Target, an endonuclease from Candidatus Roizmanbacteria (possibly a single domain of it): MQYFFYILRCADNSLYSGVTTDLNRRLSEHNGDGNKGAKYTRSHRPVQLVHTEQYEGRSAALRRESEVKNMTKEEKEKLLK

Starting antibody Fv, with its heavy (HC) and light (LC) chains each numbered sequentially: VH: EVQLVESGGGLVQPGKSLKLSCEASGFPFSSVAMHWVRQAPGRGLESVAYISNDGSEKKYADAVKGRFTVSRDNAKNLLFLQMNILKSEDTAMYYCARNPNLGLYWGQGTMVTVSS VL: DIQMTQSPSSLPASLGDRVTINCQASQDIANLLNWYQQKPGKAPKLLIYYANRLDDGVPSRFSGSGSGRDSSFTISSLESEDIGSYYCQQLFSITTTFGPGTKLEIK

Co-folded model of the target and the binder:
Amino acid sequence: MQYFFYILRCADNSLYSGVTTDLNRRLSEHNGDGNKGAKYTRSHRPVQLVHTEQYEGRSAALRRESEVKNMTKEEKEKLLK
Amino acid sequence: EVQLVESGGGLVQPGKSLKLSCEASGFPFSSVAMHWVRQAPGRGLESVAYISNDGSEKKYADAVKGRFTVSRDNAKNLLFLQMNILKSEDTAMYYCARNPNLGLYWGQGTMVTVSS
Amino acid sequence: DIQMTQSPSSLPASLGDRVTINCQASQDIANLLNWYQQKPGKAPKLLIYYANRLDDGVPSRFSGSGSGRDSSFTISSLESEDIGSYYCQQLFSITTTFGPGTKLEIK
Repeated sequence: MQYFFYILRCADNSLYSGVTTDLNRRLSEHNGDGNKGAKYTRSHRPVQLVHTEQYEGRSAALRRESEVKNMTKEEKEKLLK
Repeated sequence: EVQLVESGGGLVQPGKSLKLSCEASGFPFSSVAMHWVRQAPGRGLESVAYISNDGSEKKYADAVKGRFTVSRDNAKNLLFLQMNILKSEDTAMYYCARNPNLGLYWGQGTMVTVSS
Repeated sequence: DIQMTQSPSSLPASLGDRVTINCQASQDIANLLNWYQQKPGKAPKLLIYYANRLDDGVPSRFSGSGSGRDSSFTISSLESEDIGSYYCQQLFSITTTFGPGTKLEIK
């Protein structure tokens, strides 16, 4: 099953990252009015998808998420387009 | 500025081997996955190989499985493609490309011609 | 692998025409699709990513739409520098694949 690691650009120019199996659904949840998004992104809407990586397994995607969350913002910016 | 420079192409006889290199700069090479993509003359684009950021996962197009090996040297910012048992249908321009995130960054390509 | 098709394979058009190229995937790929332009002898150039986002520096006459299995790419008013081949690419699978291409020619 495809897992996606992703990075969002938030309204205040901050970066948020996560893992999902469905990027469109997850992005809609982050930008939606309900409680389905993350606590951080609810207070920093709108968010825009700026980076993705594909993984065939959940473990690999979560390991990547941990690696990136340990980066500084400057280091994360160098991953982006 | 992201730069990818391929090298190692040339004319080679069927059944022989060739090793392509790609030198990367302008991004954190050890943190991103890489691809090899090829284009036969007058034909479309074909993904050939994938390698994860740390080299632990590799994937290949069916046409090259068992014959091609992708590898990387993260200390030197180098990506490689070892091509064994070359066939005439492997004749193509070979591009190295940074992982297809929101779009591929491509090198200029290196031409491989497999001919008797 | 996810199979990609494009139509038409060859597209003669006049300057100023609105041009549309279609791309189909063998499965749902959401909006994980790019469009590339390739001039003869050059590497492909990204135009559109994530189905409808223009890459930096790409003229606004280029656009994309669609999701799921069907996507399209449009040039609103064809210019002479737009001659070349156009490819779609799915990004849904780790084994990314490309459409067979559309050759755009000025007639």

All structures and binding effects described here were computed, and none was measured.

## Mutant 1: LC Ile94

Methionine in place of LC Ile94, in CDR-L3, left predicted binding about the same. Isoleucine had rested against target Glu56, and the longer methionine also reached target Gln54 and Tyr55. Elsewhere, LC Tyr50 gained a hydrogen bond to the target Thr52 backbone, while HC Leu102 lost contact with target Val50 and His51. These changes may have cancelled out, and the starting design remained the incumbent.

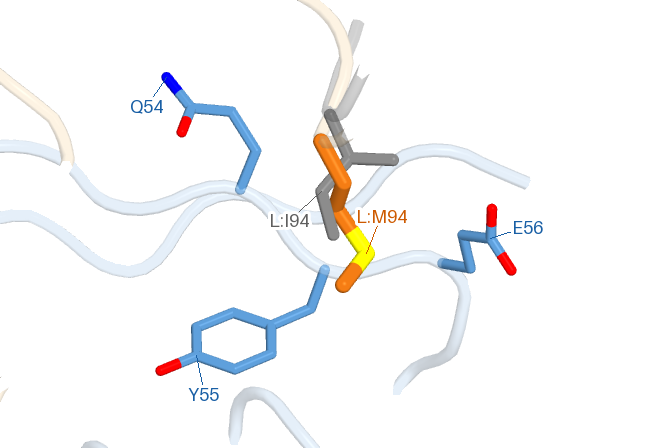
Methionine (orange) in place of LC Ile94 (gray), with target Gln54, Tyr55 and Glu56 in blue. These views use one predicted model apiece and draw its polar contacts as dashes; some don't hold up in repeat predictions, and the text doesn't count them.

## Mutant 2: LC Ile94

With glutamine in place of LC Ile94, predicted binding was weaker. Isoleucine had lain against target Glu56, but the mutant could not be placed reliably on the target. Glutamine is close to methionine in size, so its polarity was the likelier problem. Isoleucine stayed.

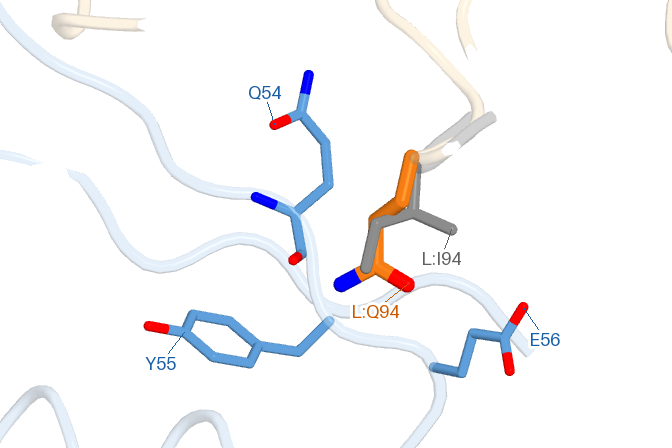
Glutamine in place of LC Ile94, overlaid on the incumbent's pose beside target Gln54, Tyr55 and Glu56.

## Mutant 3: HC Pro100

Threonine in place of HC Pro100, in CDR-H3, caused a large predicted loss and was dropped. The proline had made no consistent contact with the target, and the mutant's binding mode was uncertain, so contacts did not explain the result. Proline restricts the backbone and may have held the loop in shape.

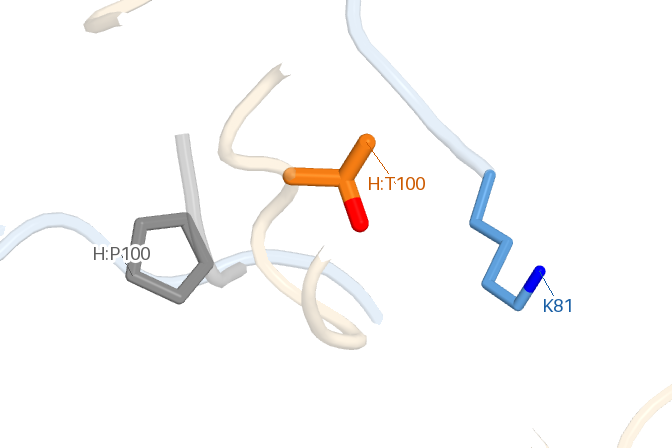
Threonine in place of HC Pro100, overlaid on the incumbent's pose near target Lys81.

## Mutant 4: HC Arg98

The predicted effect of glutamine in place of HC Arg98 was strongly negative. This arginine, at the base of CDR-H3, had only grazed target Leu79, Leu80 and Lys81, and the mutant gave no dependable complex. Its length or charge may have supported the loop against the target's C-terminal end. Arginine was retained.

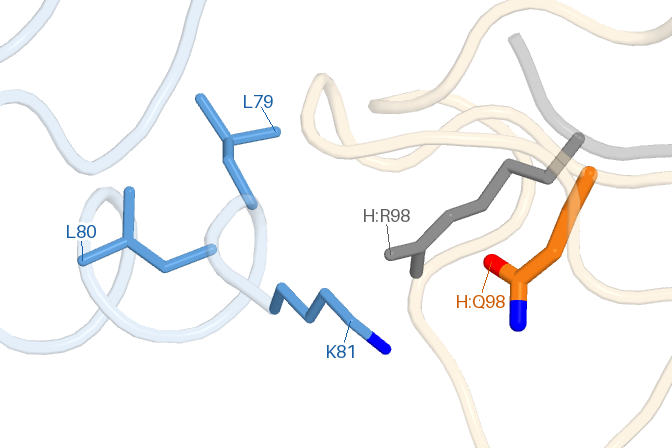
Glutamine in place of HC Arg98, overlaid on the incumbent's pose with target Leu79, Leu80 and Lys81.

## Mutant 5: HC Lys59, HC Asn101, LC Ile94

Glutamate in place of HC Lys59, serine in place of HC Asn101 and valine in place of LC Ile94 together made predicted binding much weaker. In the incumbent, target Glu56 formed a salt bridge with HC Lys59 in CDR-H2 and touched LC Ile94, while HC Asn101 in CDR-H3 skimmed target His51 to Glu53 and Leu79. The mutant's placement was unresolved. The new glutamate could have repelled target Glu56, but no mutation was isolated, and none was kept.

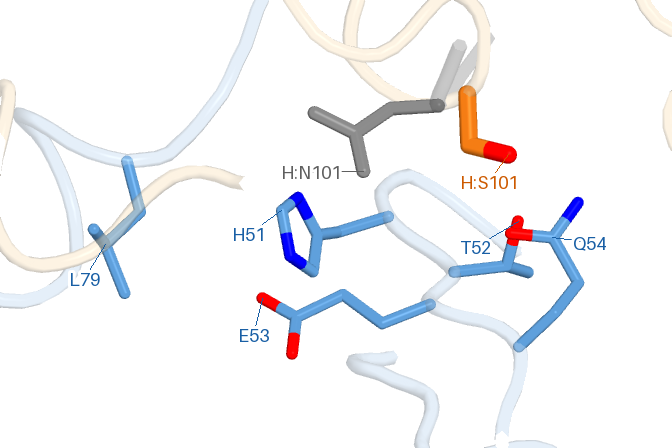
Serine in place of HC Asn101, overlaid on the incumbent's pose near target His51 to Gln54 and Leu79.

## Mutant 6: LC Ile94

Asparagine in place of LC Ile94 gave a predicted loss and was set aside. No trustworthy model showed what became of the contact with target Glu56. With both amides disfavored and methionine tolerated, the position appeared to prefer a nonpolar side chain, perhaps to cover the hydrocarbon part of that glutamate.

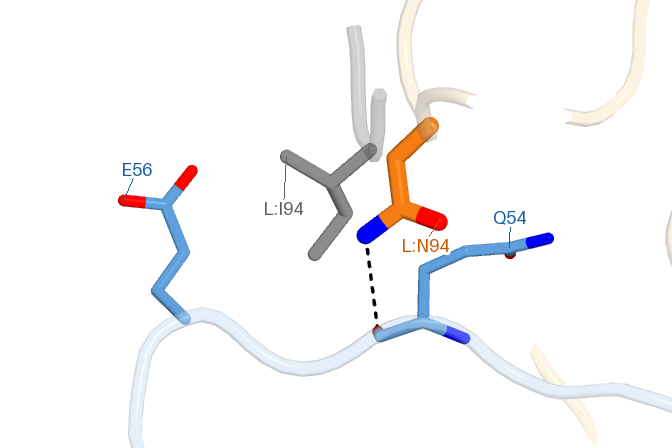
Asparagine in place of LC Ile94, with target Gln54 and Glu56.

## Mutant 7: HC Asn53

With aspartate in place of HC Asn53, in CDR-H2, predicted binding was far weaker. Asparagine had lightly contacted target Arg64 and Glu67, and the mutant had no well-defined position. Aspartate adds a negative charge with little change in shape, so repulsion from target Glu67 was a plausible cause. The incumbent stood.

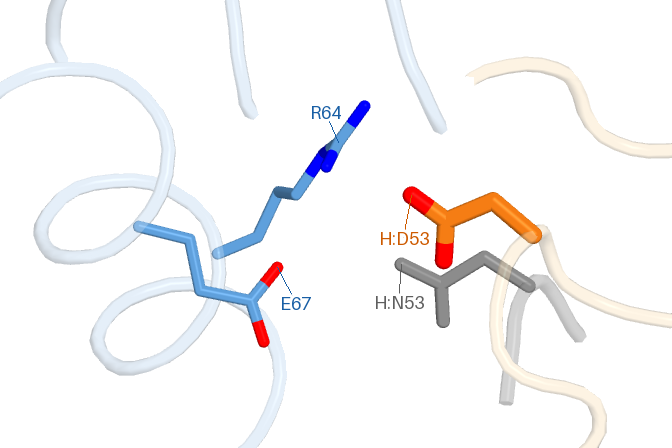
Aspartate in place of HC Asn53, overlaid on the incumbent's pose beside target Arg64 and Glu67.

## Mutant 8: HC Phe27, HC Lys59, LC Arg53

Serine in place of both HC Phe27 and HC Lys59, with asparagine in place of LC Arg53, produced a large predicted loss. HC Phe27 in CDR-H1 had brushed target Lys78, HC Lys59 had paired with target Glu56, and LC Arg53 in CDR-L2 had hydrogen-bonded to the target Leu49 backbone. The smaller replacements may have fallen short of those partners, but the complex was too uncertain to tell. The set was discarded.

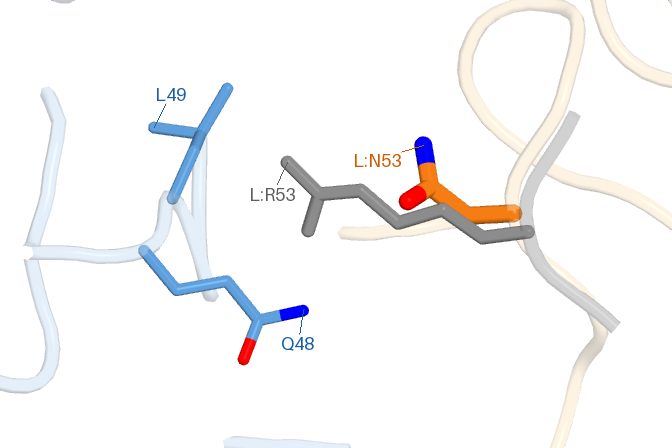
Asparagine in place of LC Arg53, overlaid on the incumbent's pose with target Gln48 and Leu49.

## Mutant 9: HC Pro28, HC Leu102, LC Phe92

Aspartate in place of HC Pro28, phenylalanine in place of HC Leu102 and serine in place of LC Phe92 had a strongly negative predicted effect. HC Pro28 (CDR-H1) had leaned on target Lys78, HC Leu102 (CDR-H3) on target Val50 and His51, and LC Phe92 (CDR-L3) on target Phe4. No reliable arrangement emerged for the mutant. Nonpolar packing had probably suffered, though the individual effects could not be separated, and the incumbent was unchanged.

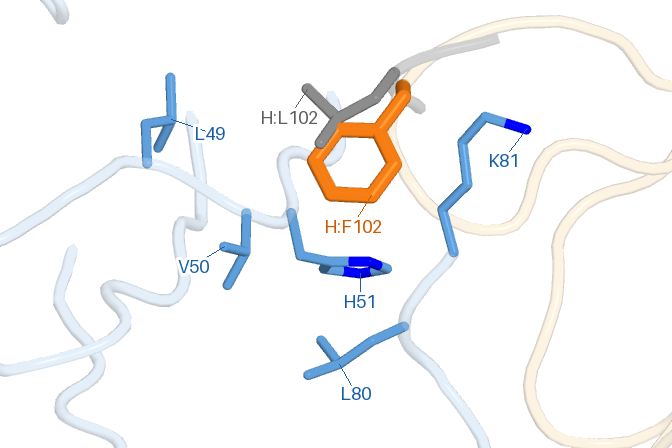
Phenylalanine in place of HC Leu102, overlaid on the incumbent's pose near target Leu49 to His51, Leu80 and Lys81.

## Mutant 10: LC Ala30

Glutamine in place of LC Ala30, in CDR-L1, produced a large predicted gain. Alanine had scarcely reached target Asn24, whereas glutamine lay against target Asp22 and hydrogen-bonded to the backbone of target Thr21 and Leu23. HC Asn101 also gained a hydrogen bond to the target Leu79 backbone. The long amide side chain apparently engaged polar groups that a methyl could not. This mutant became the incumbent.

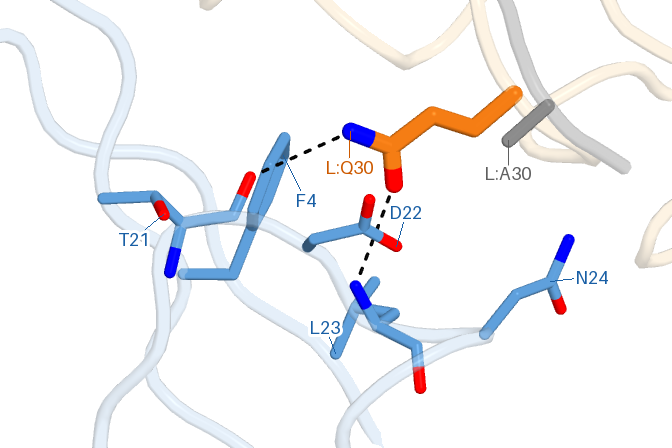
Glutamine in place of LC Ala30, with target Phe4 and Thr21 to Asn24.

## Mutant 11: HC Asn101

Histidine in place of HC Asn101 weakened predicted binding. Asparagine had contacted target His51 and bonded to the target Leu79 backbone; histidine instead met target Phe4 and Thr52 and hydrogen-bonded to target Gln54. LC Tyr50 switched its hydrogen bond from target Asn24 to Thr52, LC Ile94 reached target Tyr55, and HC Arg98 lost a bond to the target Leu79 backbone. The bulkier ring seemed to force an unfavorable rearrangement, and asparagine stayed.

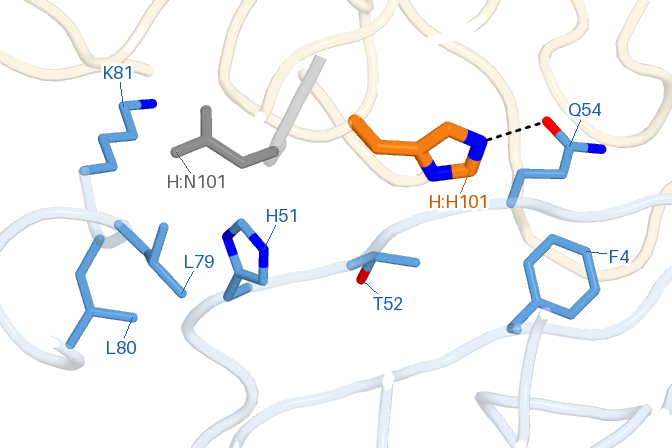
Histidine in place of HC Asn101, with target Phe4, His51, Thr52, Gln54 and Leu79.

## Mutant 12: LC Leu91

The predicted effect of threonine in place of LC Leu91, in CDR-L3, was roughly neutral. Both residues hydrogen-bonded to target Gln54 through their own backbone, which probably made the side chain less important. The incumbent kept its leucine.

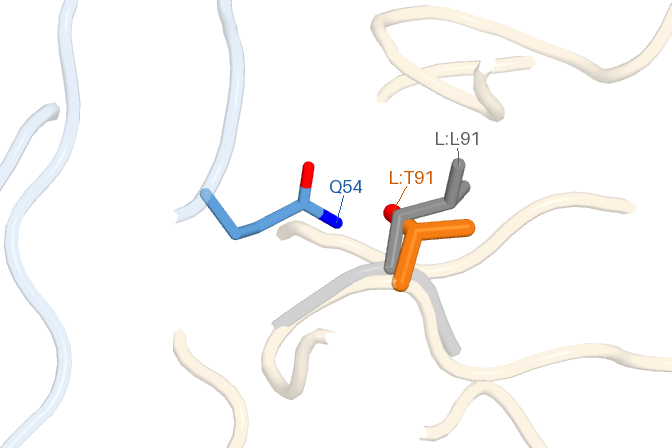
Threonine in place of LC Leu91, beside target Gln54.

## Mutant 13: LC Tyr49, LC Asp55, LC Phe92

Phenylalanine in place of LC Tyr49, glutamate in place of LC Asp55 and leucine in place of LC Phe92 made predicted binding much weaker. Target Lys81 had rested against the framework residue LC Tyr49 and formed a salt bridge with LC Asp55 in CDR-L2, while LC Phe92 had covered target Gln2 and Phe4. Although each mutation was conservative, the mutant could not be positioned with confidence, leaving the cause unclear. None was carried forward.

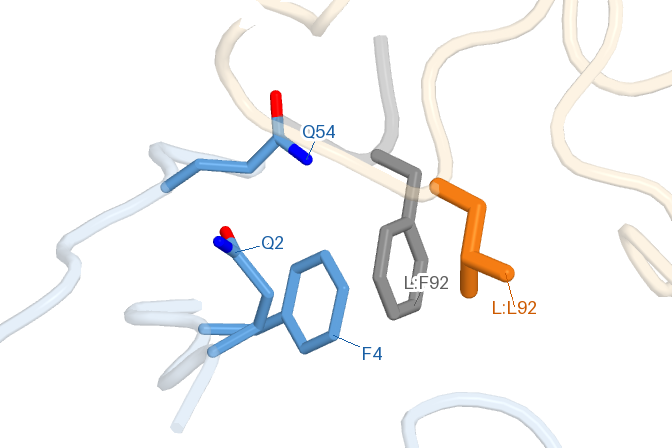
Leucine in place of LC Phe92, with target Gln2, Phe4 and Gln54.

## Mutant 14: HC Glu57

With glutamine in place of HC Glu57, in CDR-H2, predicted binding was stronger. The glutamate had sat close to target Glu56, also negative; glutamine settled against that residue and hydrogen-bonded to its backbone, presumably relieving the repulsion. New hydrogen bonds joined HC Asn53 to target Tyr55, HC Asn101 to the target Thr52 backbone, and the LC Ile94 backbone to target Gln2.

The mutant became the incumbent despite losing the salt bridge from HC Lys59 to target Glu56, along with the bonds from HC Asn101 and LC Gln30 to the target backbone at Leu79 and Thr21, respectively.

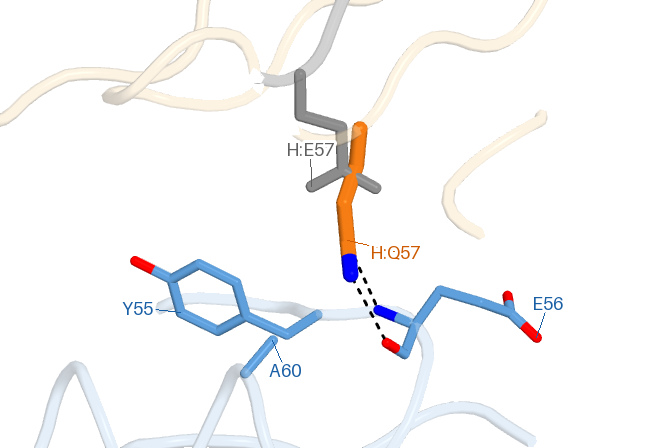
Glutamine in place of HC Glu57, with target Tyr55, Glu56 and Ala60.

## Mutant 15: HC Pro100, HC Leu102, LC Phe92

Arginine in place of HC Pro100, aspartate in place of HC Leu102 and tyrosine in place of LC Phe92 gave a predicted loss. Proline had only skirted target His51 and Thr52, while arginine lay along target Lys81 and bonded to its backbone. Tyrosine firmed up phenylalanine's by then faint contacts, pressing on target Phe4 and bonding through its backbone to target Gln2. Aspartate hydrogen-bonded to target Thr52 but gave up leucine's packing with target Phe4 and Gln54.

LC Tyr50 gained contacts with target Val50 and His51, and HC Asn101 lost its bond to the target Thr52 backbone. Burying a charge or loosening the loop may have outweighed the additions. The set was not adopted.

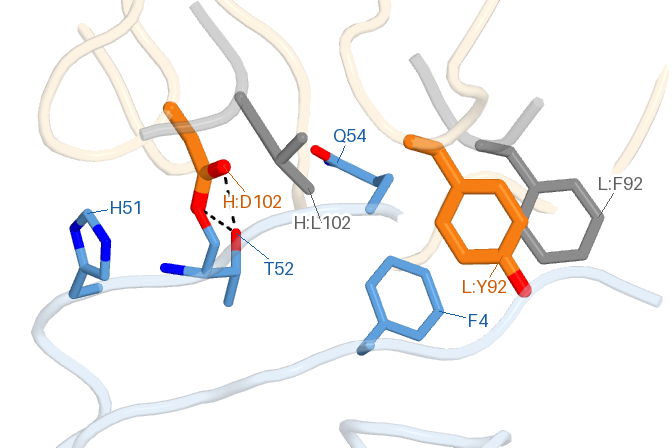
Aspartate in place of HC Leu102 and tyrosine in place of LC Phe92, with target Phe4, His51, Thr52 and Gln54.

## Mutant 16: HC Ser31, HC Asn53, LC Leu91

Glutamine in place of HC Ser31, histidine in place of HC Asn53 and threonine in place of LC Leu91 had a positive predicted effect. In CDR-H1, serine had made only glancing contact with target Glu53, Arg64 and Leu79. Glutamine hydrogen-bonded to target Arg64 through both side chain and backbone and lay against target Met71 and Leu79. Histidine kept asparagine's bond to target Tyr55, added one to target Glu67, and nestled against target Tyr55 and Arg64, although HC Asp54 now sat near the like charge of target Glu67.

Threonine preserved the backbone bond to target Gln54 and had been neutral alone, so the HC pair probably supplied the predicted gain, in unknown shares. All three mutations were kept.

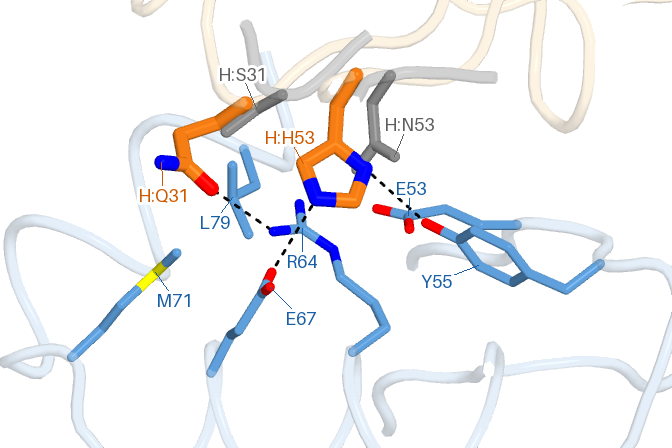
Glutamine in place of HC Ser31 and histidine in place of HC Asn53, with target Tyr55, Arg64, Glu67, Met71 and Leu79.

## What the predictions favored

Mutant 16 was the best design overall, carrying HC Gln31, His53 and Gln57 and LC Gln30 and Thr91. Its interface was modelled with confidence, and its predicted binding was much stronger than the starting design's.

Final sequence: VH: EVQLVESGGGLVQPGKSLKLSCEASGFPFSQVAMHWVRQAPGRGLESVAYISHDGSQKKYADAVKGRFTVSRDNAKNLLFLQMNILKSEDTAMYYCARNPNLGLYWGQGTMVTVSS VL: DIQMTQSPSSLPASLGDRVTINCQASQDIQNLLNWYQQKPGKAPKLLIYYANRLDDGVPSRFSGSGSGRDSSFTISSLESEDIGSYYCQQTFSITTTFGPGTKLEIK

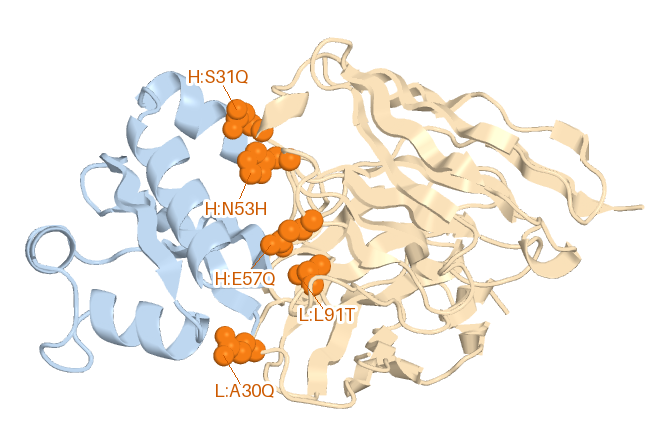
The whole final complex, with the target pale blue, the binder pale orange and side chains that differ from the start as orange spheres.

The predictions favored a nonpolar core over the target's strands: LC Leu32 and Phe92 on target Phe4, LC Tyr50 on target Leu49, HC Leu102 on target Val50, and isoleucine or methionine at LC 94 along target Gln54 to Glu56. HC Asn101 and LC Arg53 hydrogen-bonded to the backbone of those strands. LC 91 bonded through its own backbone and accepted leucine or threonine.

Around that core, predicted gains came with polar side chains long enough to both pack and hydrogen-bond. The clearest was glutamine at LC 30, facing target Asp22 to Asn24, followed by glutamine at HC 57 beside target Glu56. Glutamine at HC 31 and histidine at HC 53, tested only together, suited the target helix bearing Arg64 and Glu67.

The predictions argued against acidic residues at HC 53 or 57, next to target glutamates, and against amides at LC 94 or histidine at HC 101. They also favored keeping HC Arg98 and Pro100, however little those residues touched the target.